Client: What is the target, and where does the binder sit?

Consultant: It is an SCO family protein from Nocardiopsaceae. The site is a mostly helical surface, with nonpolar side chains bordered by acidic ones. Every structure and outcome we discuss is predicted by computation rather than measured in a laboratory.

Client: Here is the target sequence: MRITMPLAGGLALLAALTACSGPGSQPGDDSPYTGTEIDGAFTLPSITFTDNKGEDYDLKADSEGVTTAVFFGFTNCPDICPTTMADMAQAVDKLDADQRERFKVVFVTADPDRDDPKLLDMWLSSFNPDFTGLTGSIDDTDKAASDLGISVERPEDREGDYQVGHGSQTLVFSPEGESELMWNYGTEPDAIADDLKLLLKEDDAQ

And here is the starting minibinder, 73 residues long: MYDHEKPINEAREYLKGQPDLLEILEQYVSYYRREIAQIDDEDEGERYEKNLSKKLKRFRRFAKGKYEKLLAQ

Computed backbone of the complex, before any changes:
């Protein structure tokens, strides 16, 4: 039987296949970003929250003009939220001063019953004093999460020590409020910083 | 085998001047110890410990950064 695979191709093709045969689809190999590009998938909604300084903050209007990362979490989250905020703080610290002025981190609580502005301020400023925390009604929170494709699941009985289920991705929006990137939970701080440097580089052309 | 205590103890040293972050770290330590104690499946436990090791090392780097910023002031 001579159907052996074309062995001649095997030796030379192994080198060629190694050089050019990564996964057949190559969906992210050409992207300069570690995060997932989600250009235009979401738009920041015009929903007013109360920020961690006690002021009104419209998620769309008050994020306009700066690149904004949005994360849904809550201060009683024992794992995902503190590790995400620590990772984000590390990433922001790798930016220069001009880049930091053009970037904002917005933490929207999925647990407004427990997270008031003062608690958000104390908790977030431990990671970085420039992080913005938002709280509001359950209905406004759920609408904002839904508009951004982020799940939120709360127990019916919210007495005592309870947990809130929420999507763990971070969404990044342009100064115009259109989505650009998504980072999954666990994205390394260096990768976040590198992605941000690329996104903010375009501002130099203005 | 993962040595979780080393990065935790290093983070504690870095955060001595920041009691709010130290409290957050201790709540996280209490949480993961309870989670590990309740995992019966060997493969699930190994996966948890591996991911935990990565998270603790990142948090220690964060803690070191906070400490270095404090010194620069």

How do they meet?

Consultant: Binder helix 2 lays Leu21, Ile24, Tyr28 and Tyr31 across a patch running from the target's Phe127 to its Pro78. Helix 3 adds Phe59, Phe62 and several lysines and arginines. Each step starts from the best design so far.

Client: What happens with Asp40Lys, in a binder loop?

Consultant: It scores below the starting design, which stays. Asp40 has no lasting contact with the target, and the variant cannot be placed reliably, so the contacts do not explain the result.

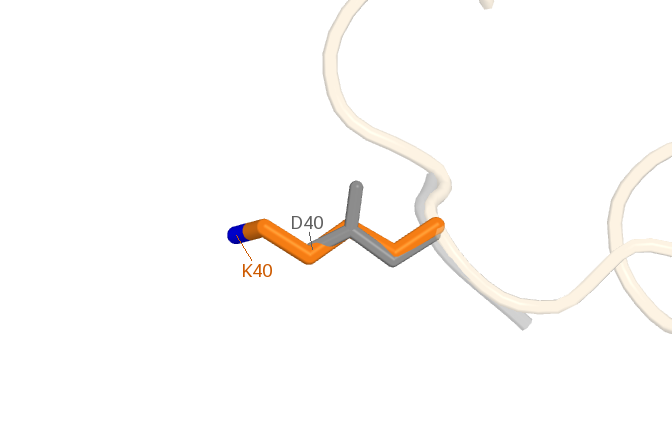
Asp40Lys, with no target residue near enough to draw; close-ups show the old side chain in gray, the new one in orange and target residues in blue. Dashes in these pictures mark polar contacts in a single prediction; the text goes by what most predictions agree on, which may be fewer bonds.

Client: And Arg61Lys with Phe62Thr, both in helix 3?

Consultant: The pair comes out far behind in the prediction and is dropped. Arg61 forms a salt bridge with target Glu188, while Phe62 rests against target Ala86, Ala89, Gln90 and Phe127. The variant has no dependable placement. Lysine keeps the charge, whereas threonine gives up a broad nonpolar ring, so I suspect position 62, but this step cannot separate the two.

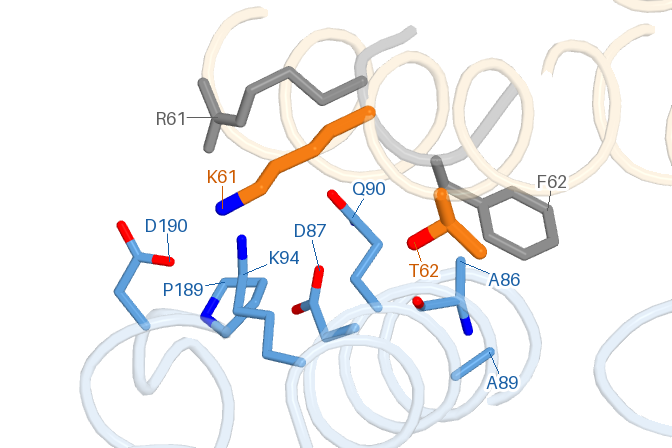
Phe62Thr and Arg61Lys laid onto the earlier design's pose, near target residues including Ala86, Ala89 and Gln90.

Client: How does Asp20Leu fare, in helix 2?

Consultant: Predicted affinity rises, and the change is carried forward. Aspartate only grazes the target's Met122 and Ser126, while leucine settles against both. A nonpolar side chain probably suits the methionine better than a carboxylate, which prefers to stay in water.

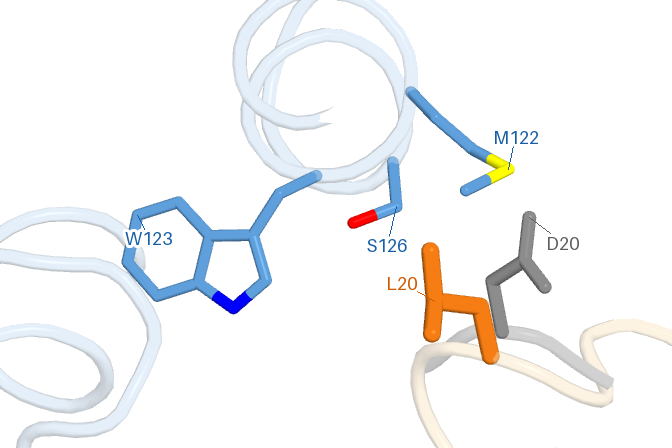
Asp20Leu beside target Met122, Trp123 and Ser126.

Client: What about Phe62Ile together with Lys69Tyr, in helix 3?

Consultant: The calculation strongly disfavors them, and neither is kept. No trustworthy arrangement of the complex emerges. Isoleucine is nonpolar but may not cover the surface that Phe62 does, and tyrosine lacks the charge for Lys69's salt bridge with target Asp93. Either loss could be responsible.

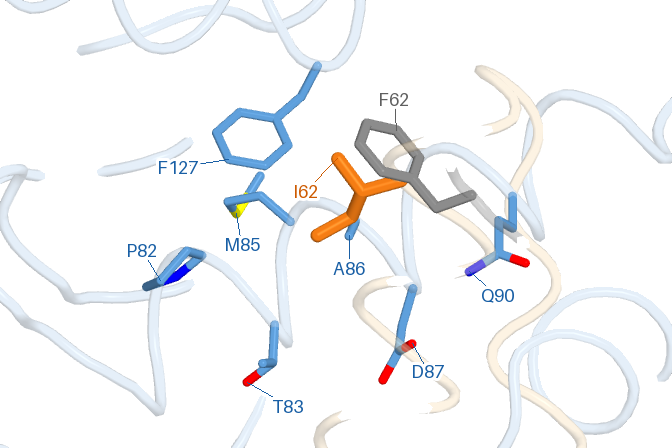
Phe62Ile laid onto the earlier design's pose, with target residues including Ala86, Gln90 and Phe127.

Client: Suppose Asp40Lys is combined with Arg61Ala?

Consultant: That comes out ahead in the prediction, and both changes join the best design so far. Loop position 40 still makes no stable contact. Ala61 gives up the salt bridge with target Glu188 and only brushes Gln90, so that bridge appears dispensable. Since Asp40Lys alone scores below its parent, alanine is the tempting explanation, but that parent lacks Leu20, and the contacts offer no clear reason for the gain.

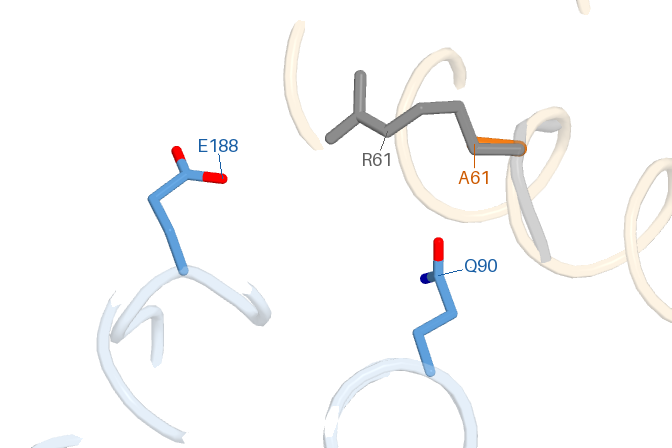
Arg61Ala with target Gln90 and Glu188.

Client: What does Tyr32Asn do in helix 2?

Consultant: The modelled interface improves, so Asn32 stays. Tyrosine has no persistent contact here, while asparagine just reaches target Asp79. A small, neutral hydrogen-bond donor may be a comfortable neighbor for that carboxylate, though so faint a contact is thin evidence.

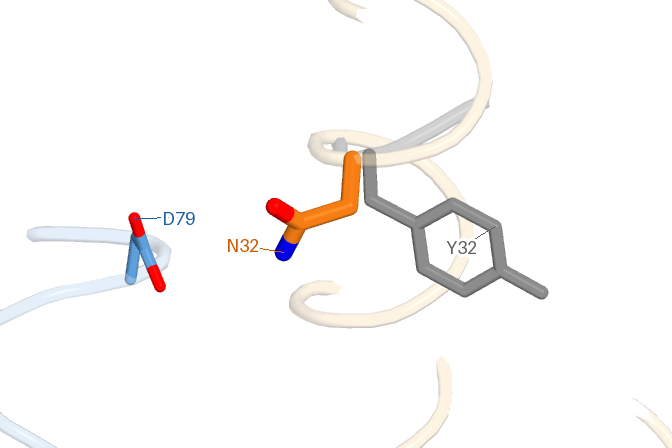
Tyr32Asn next to target Asp79.

Client: And Ile24Ser, on the same helix?

Consultant: Predicted affinity falls sharply, and isoleucine is retained. It nestles against the target's Pro82, Trp123 and Phe127, whereas serine hardly reaches the first two and loses the third. Binder Lys55 also loses a hydrogen bond to target Tyr185. The likely trouble is that a small polar side chain leaves this hydrophobic patch unfilled.

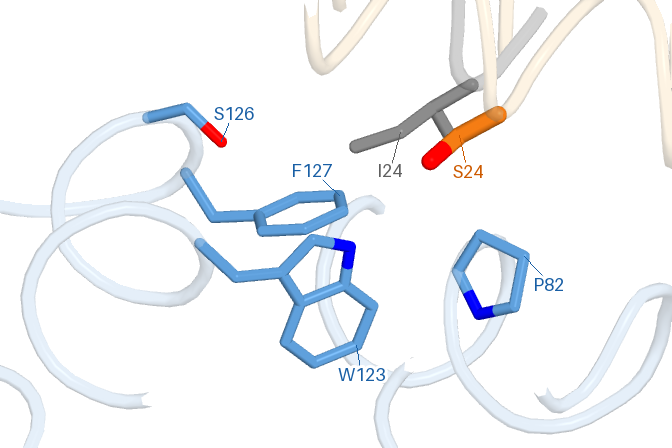
Ile24Ser among target Pro82, Trp123, Ser126 and Phe127.

Client: How about Ala61Leu with Lys66Gly, in helix 3?

Consultant: They score far below the best design so far and are set aside. Beforehand, Ala61 lightly touches target Gln90, and Lys66 hydrogen-bonds to the backbone of target Ser126. Afterward, the binder's position is uncertain. Glycine removes that side-chain donor and tends to loosen helices, while leucine adds bulk. The blame cannot be assigned to just one.

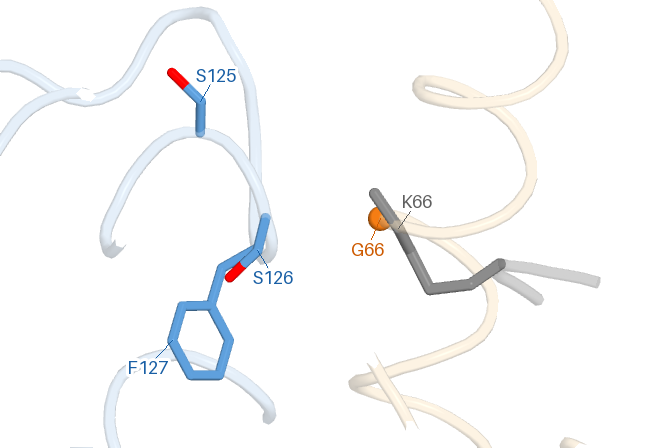
Lys66Gly laid onto the earlier design's pose, beside target Ser125, Ser126 and Phe127.

Client: What if the only change is Lys66Tyr?

Consultant: The modelled interface deteriorates badly, so Lys66 remains. Its hydrogen bond to the target's Ser126 backbone gives way to a glancing contact, and the binder shifts. Binder Leu21 comes away from target Phe127, and binder Tyr28 from target Thr83. I infer that lysine's flexible reach to the backbone helps hold the whole binder in position.

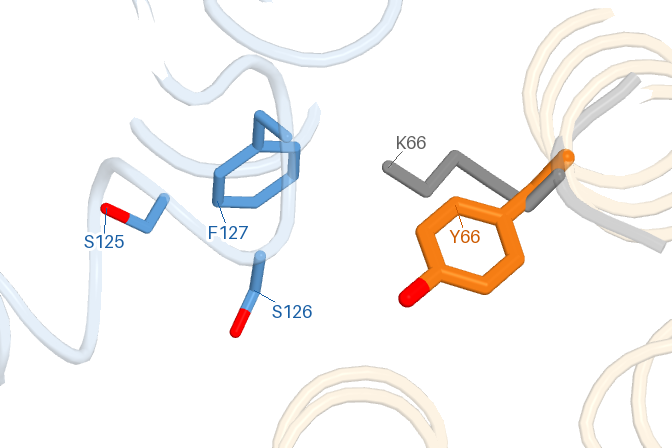
Lys66Tyr near target Ser125, Ser126 and Phe127.

Client: Back on helix 2, what about Asn32Arg?

Consultant: It comes out far behind in the prediction and is not adopted. Where asparagine barely reaches target Asp79, arginine forms a salt bridge, but binder Lys55 loses its own bridge to that residue. The two positive side chains seem to compete for one carboxylate. A new interaction has to be weighed against whatever it displaces.

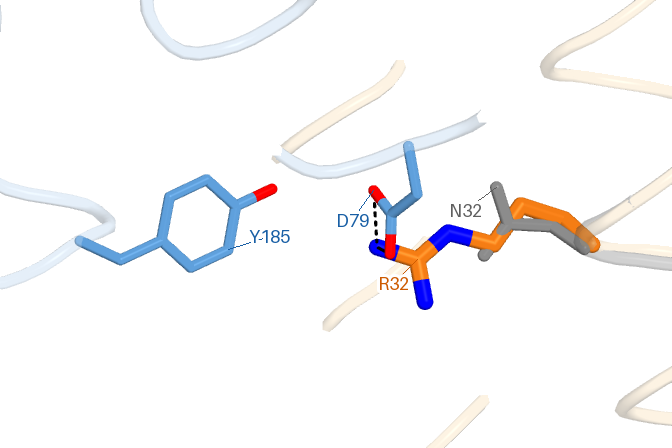
Asn32Arg with target Asp79 and Tyr185.

Client: How does Phe62Trp do?

Consultant: Predicted affinity falls a long way, and phenylalanine stays. Its fit against target Ala86, Ala89, Gln90 and Phe127 gives way to a complex that cannot be modelled with confidence. Tryptophan is aromatic too, but its double ring may be too large. This step isolates position 62 and suggests that shape matters there, consistent with the paired changes containing threonine and isoleucine.

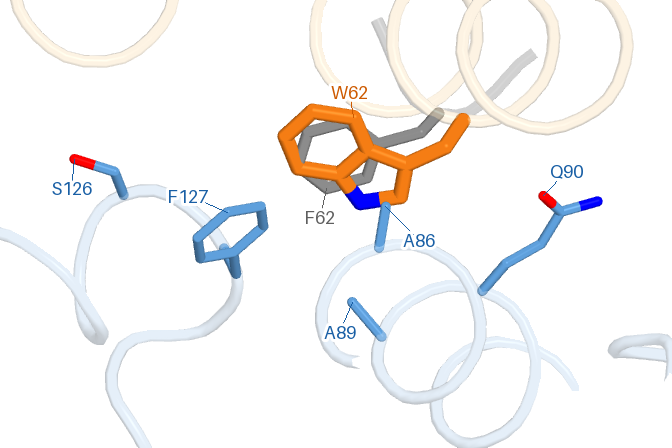
Phe62Trp among target Ala86, Ala89, Gln90, Ser126 and Phe127.

Client: And next door, Ala61Tyr?

Consultant: It is heavily disfavored by the calculation, so we keep alanine. Ala61 only skims target Gln90, and with tyrosine there is no reliable pose to inspect. Size alone is an incomplete explanation, since the starting design accommodates arginine. A rigid ring may be harder to fit than a flexible chain.

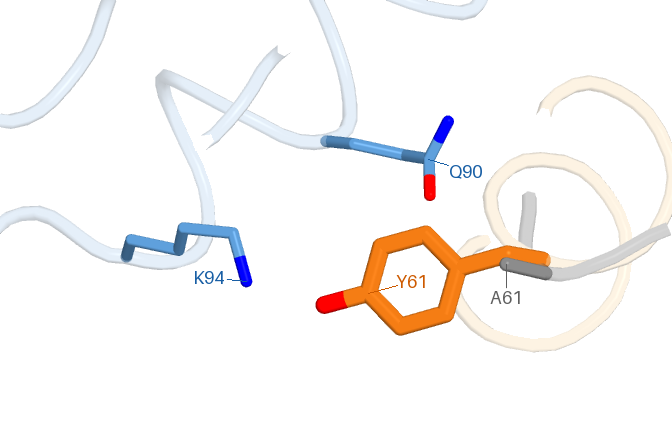
Ala61Tyr laid onto the earlier design's pose, near target Gln90 and Lys94.

Client: What comes of Tyr28Ile, in helix 2?

Consultant: The modelled interface improves greatly, making this the best design so far. Tyrosine lies against target Asp79 and Thr83, while isoleucine lies against Pro82 and Thr83. Binder Asn32 gains a hydrogen bond to Asp79, and binder Lys55 now presses against Asp79 and Thr83, although it loses its hydrogen bond to target Tyr185. The compact nonpolar side chain probably suits the proline and leaves room for polar partners around the aspartate.

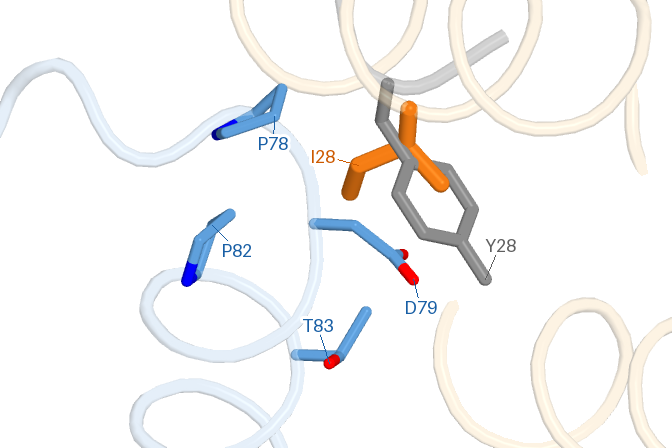
Tyr28Ile with target Pro78, Asp79, Pro82 and Thr83.

Client: What about Leu21Gln, earlier in that helix?

Consultant: Predicted affinity is about level, and Leu21 stays. Glutamine preserves leucine's contacts with target Ser126 and Phe127 and adds hydrogen bonds to the serine's side chain and backbone. Those bonds may merely repay the cost of taking an amide out of water.

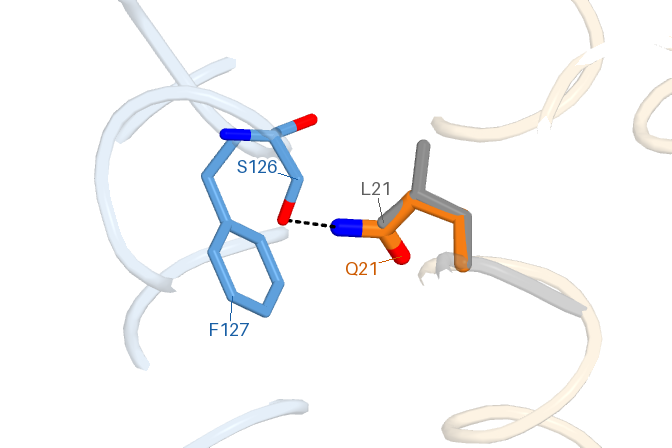
Leu21Gln beside target Ser126 and Phe127.

Client: And Asn32His in helix 2, with Arg58Met in helix 3?

Consultant: Together they score far below the best design so far, and both are discarded. Histidine keeps the hydrogen bond to target Asp79 and adds close contact with it. Methionine keeps the binder's backbone hydrogen bond to target Gln90, but loses arginine's salt bridge with Asp87 and its packing against Asp87 and Glu188. Removing a positive charge from that acidic patch is the likelier cause, though histidine may contribute.

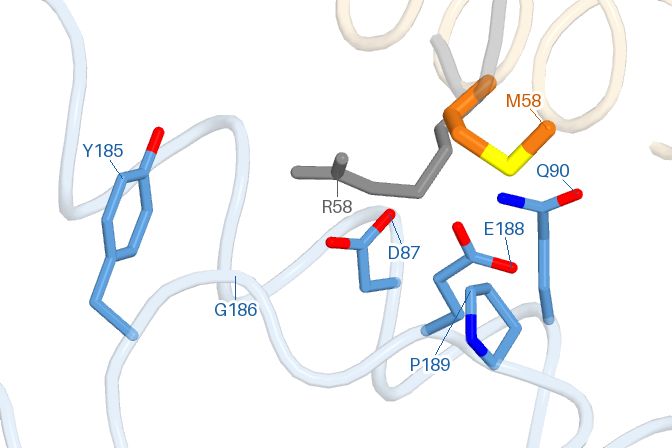
Arg58Met with target residues including Asp87, Gln90 and Glu188.

Client: What does Pro7Val do, in helix 1?

Consultant: The prediction is essentially unchanged, so proline is kept. Neither residue has a sustained contact with the target. Replacing a proline can alter a helix's stability, but no benefit shows here.

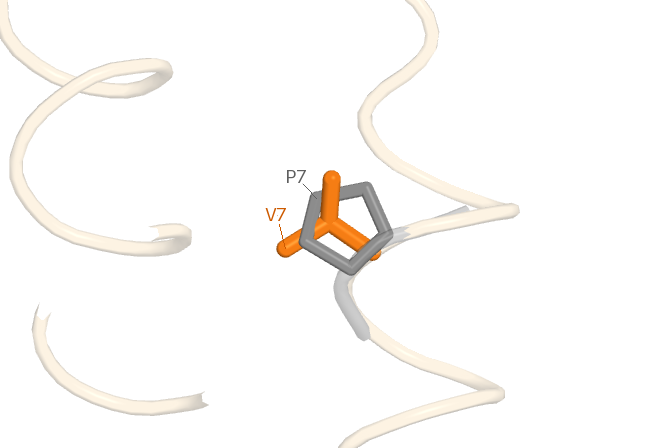
Pro7Val, with no target residue close enough to be drawn.

Client: How about Gln27Thr, in helix 2?

Consultant: It scores about even with the best design so far and is not carried forward. Threonine sits against target Pro78, which glutamine only grazes, but binder Asn32 loses its hydrogen bond to target Asp79. The gain and the loss may cancel.

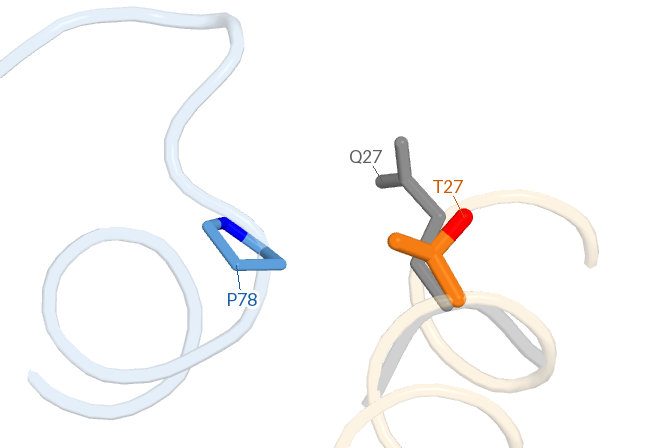
Gln27Thr next to target Pro78.

Client: And Leu21Ser?

Consultant: It comes out far behind in the prediction, leaving leucine in place. Leucine covers target Ser126 and Phe127, while the serine variant finds no convincing placement. Since glutamine is tolerated, polarity alone is unlikely to be the problem. Serine is probably too short to cover that surface.

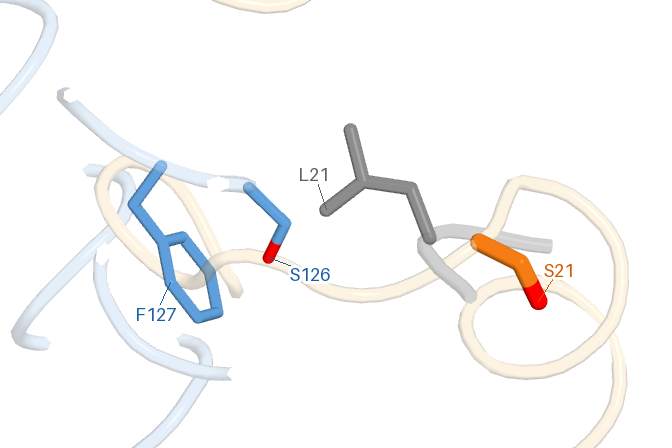
Leu21Ser laid onto the earlier design's pose, beside target Ser126 and Phe127.

Client: Which design is best overall?

Consultant: The one carrying Asp20Leu, Tyr28Ile, Tyr32Asn, Asp40Lys and Arg61Ala. It scores far above the start, and its interface is predicted with confidence. Its sequence is: MYDHEKPINEAREYLKGQPLLLEILEQIVSYNRREIAQIKDEDEGERYEKNLSKKLKRFRAFAKGKYEKLLAQ

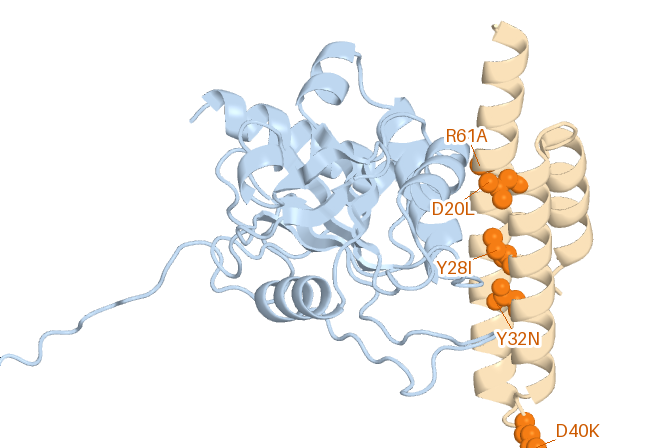
The whole final complex, with the target in pale blue, the binder in pale orange and side chains that differ from the start as orange spheres.

Client: So what does this target want from a binder?

Consultant: On helix 2, the predictions favor a nonpolar strip: Leu20 against target Met122, Ile24 against Pro82, Trp123 and Phe127, and a compact Ile28 against Pro82 and Thr83. Binder position 21 seems to need enough length to cover target Ser126 and Phe127, which leucine or glutamine supplies. At binder position 32, a neutral asparagine is favored beside target Asp79.

On helix 3, they favor phenylalanine at 62 and lysine at 66, the latter reaching the target's Ser126 backbone. Binder Lys55, Arg58 and Lys69 pair with target Asp79, Asp87 and Asp93 respectively and look worth keeping, though none is changed alone. Binder Tyr31 and Phe59 also make contact, but are untested.

The predictions argue against serine at binder positions 21 or 24, tryptophan at 62, tyrosine at 61 or 66, and an arginine at 32 that appears to take over Lys55's partner. Overall, they favor side chains that fit the nonpolar surface closely while leaving room for polar contacts around it.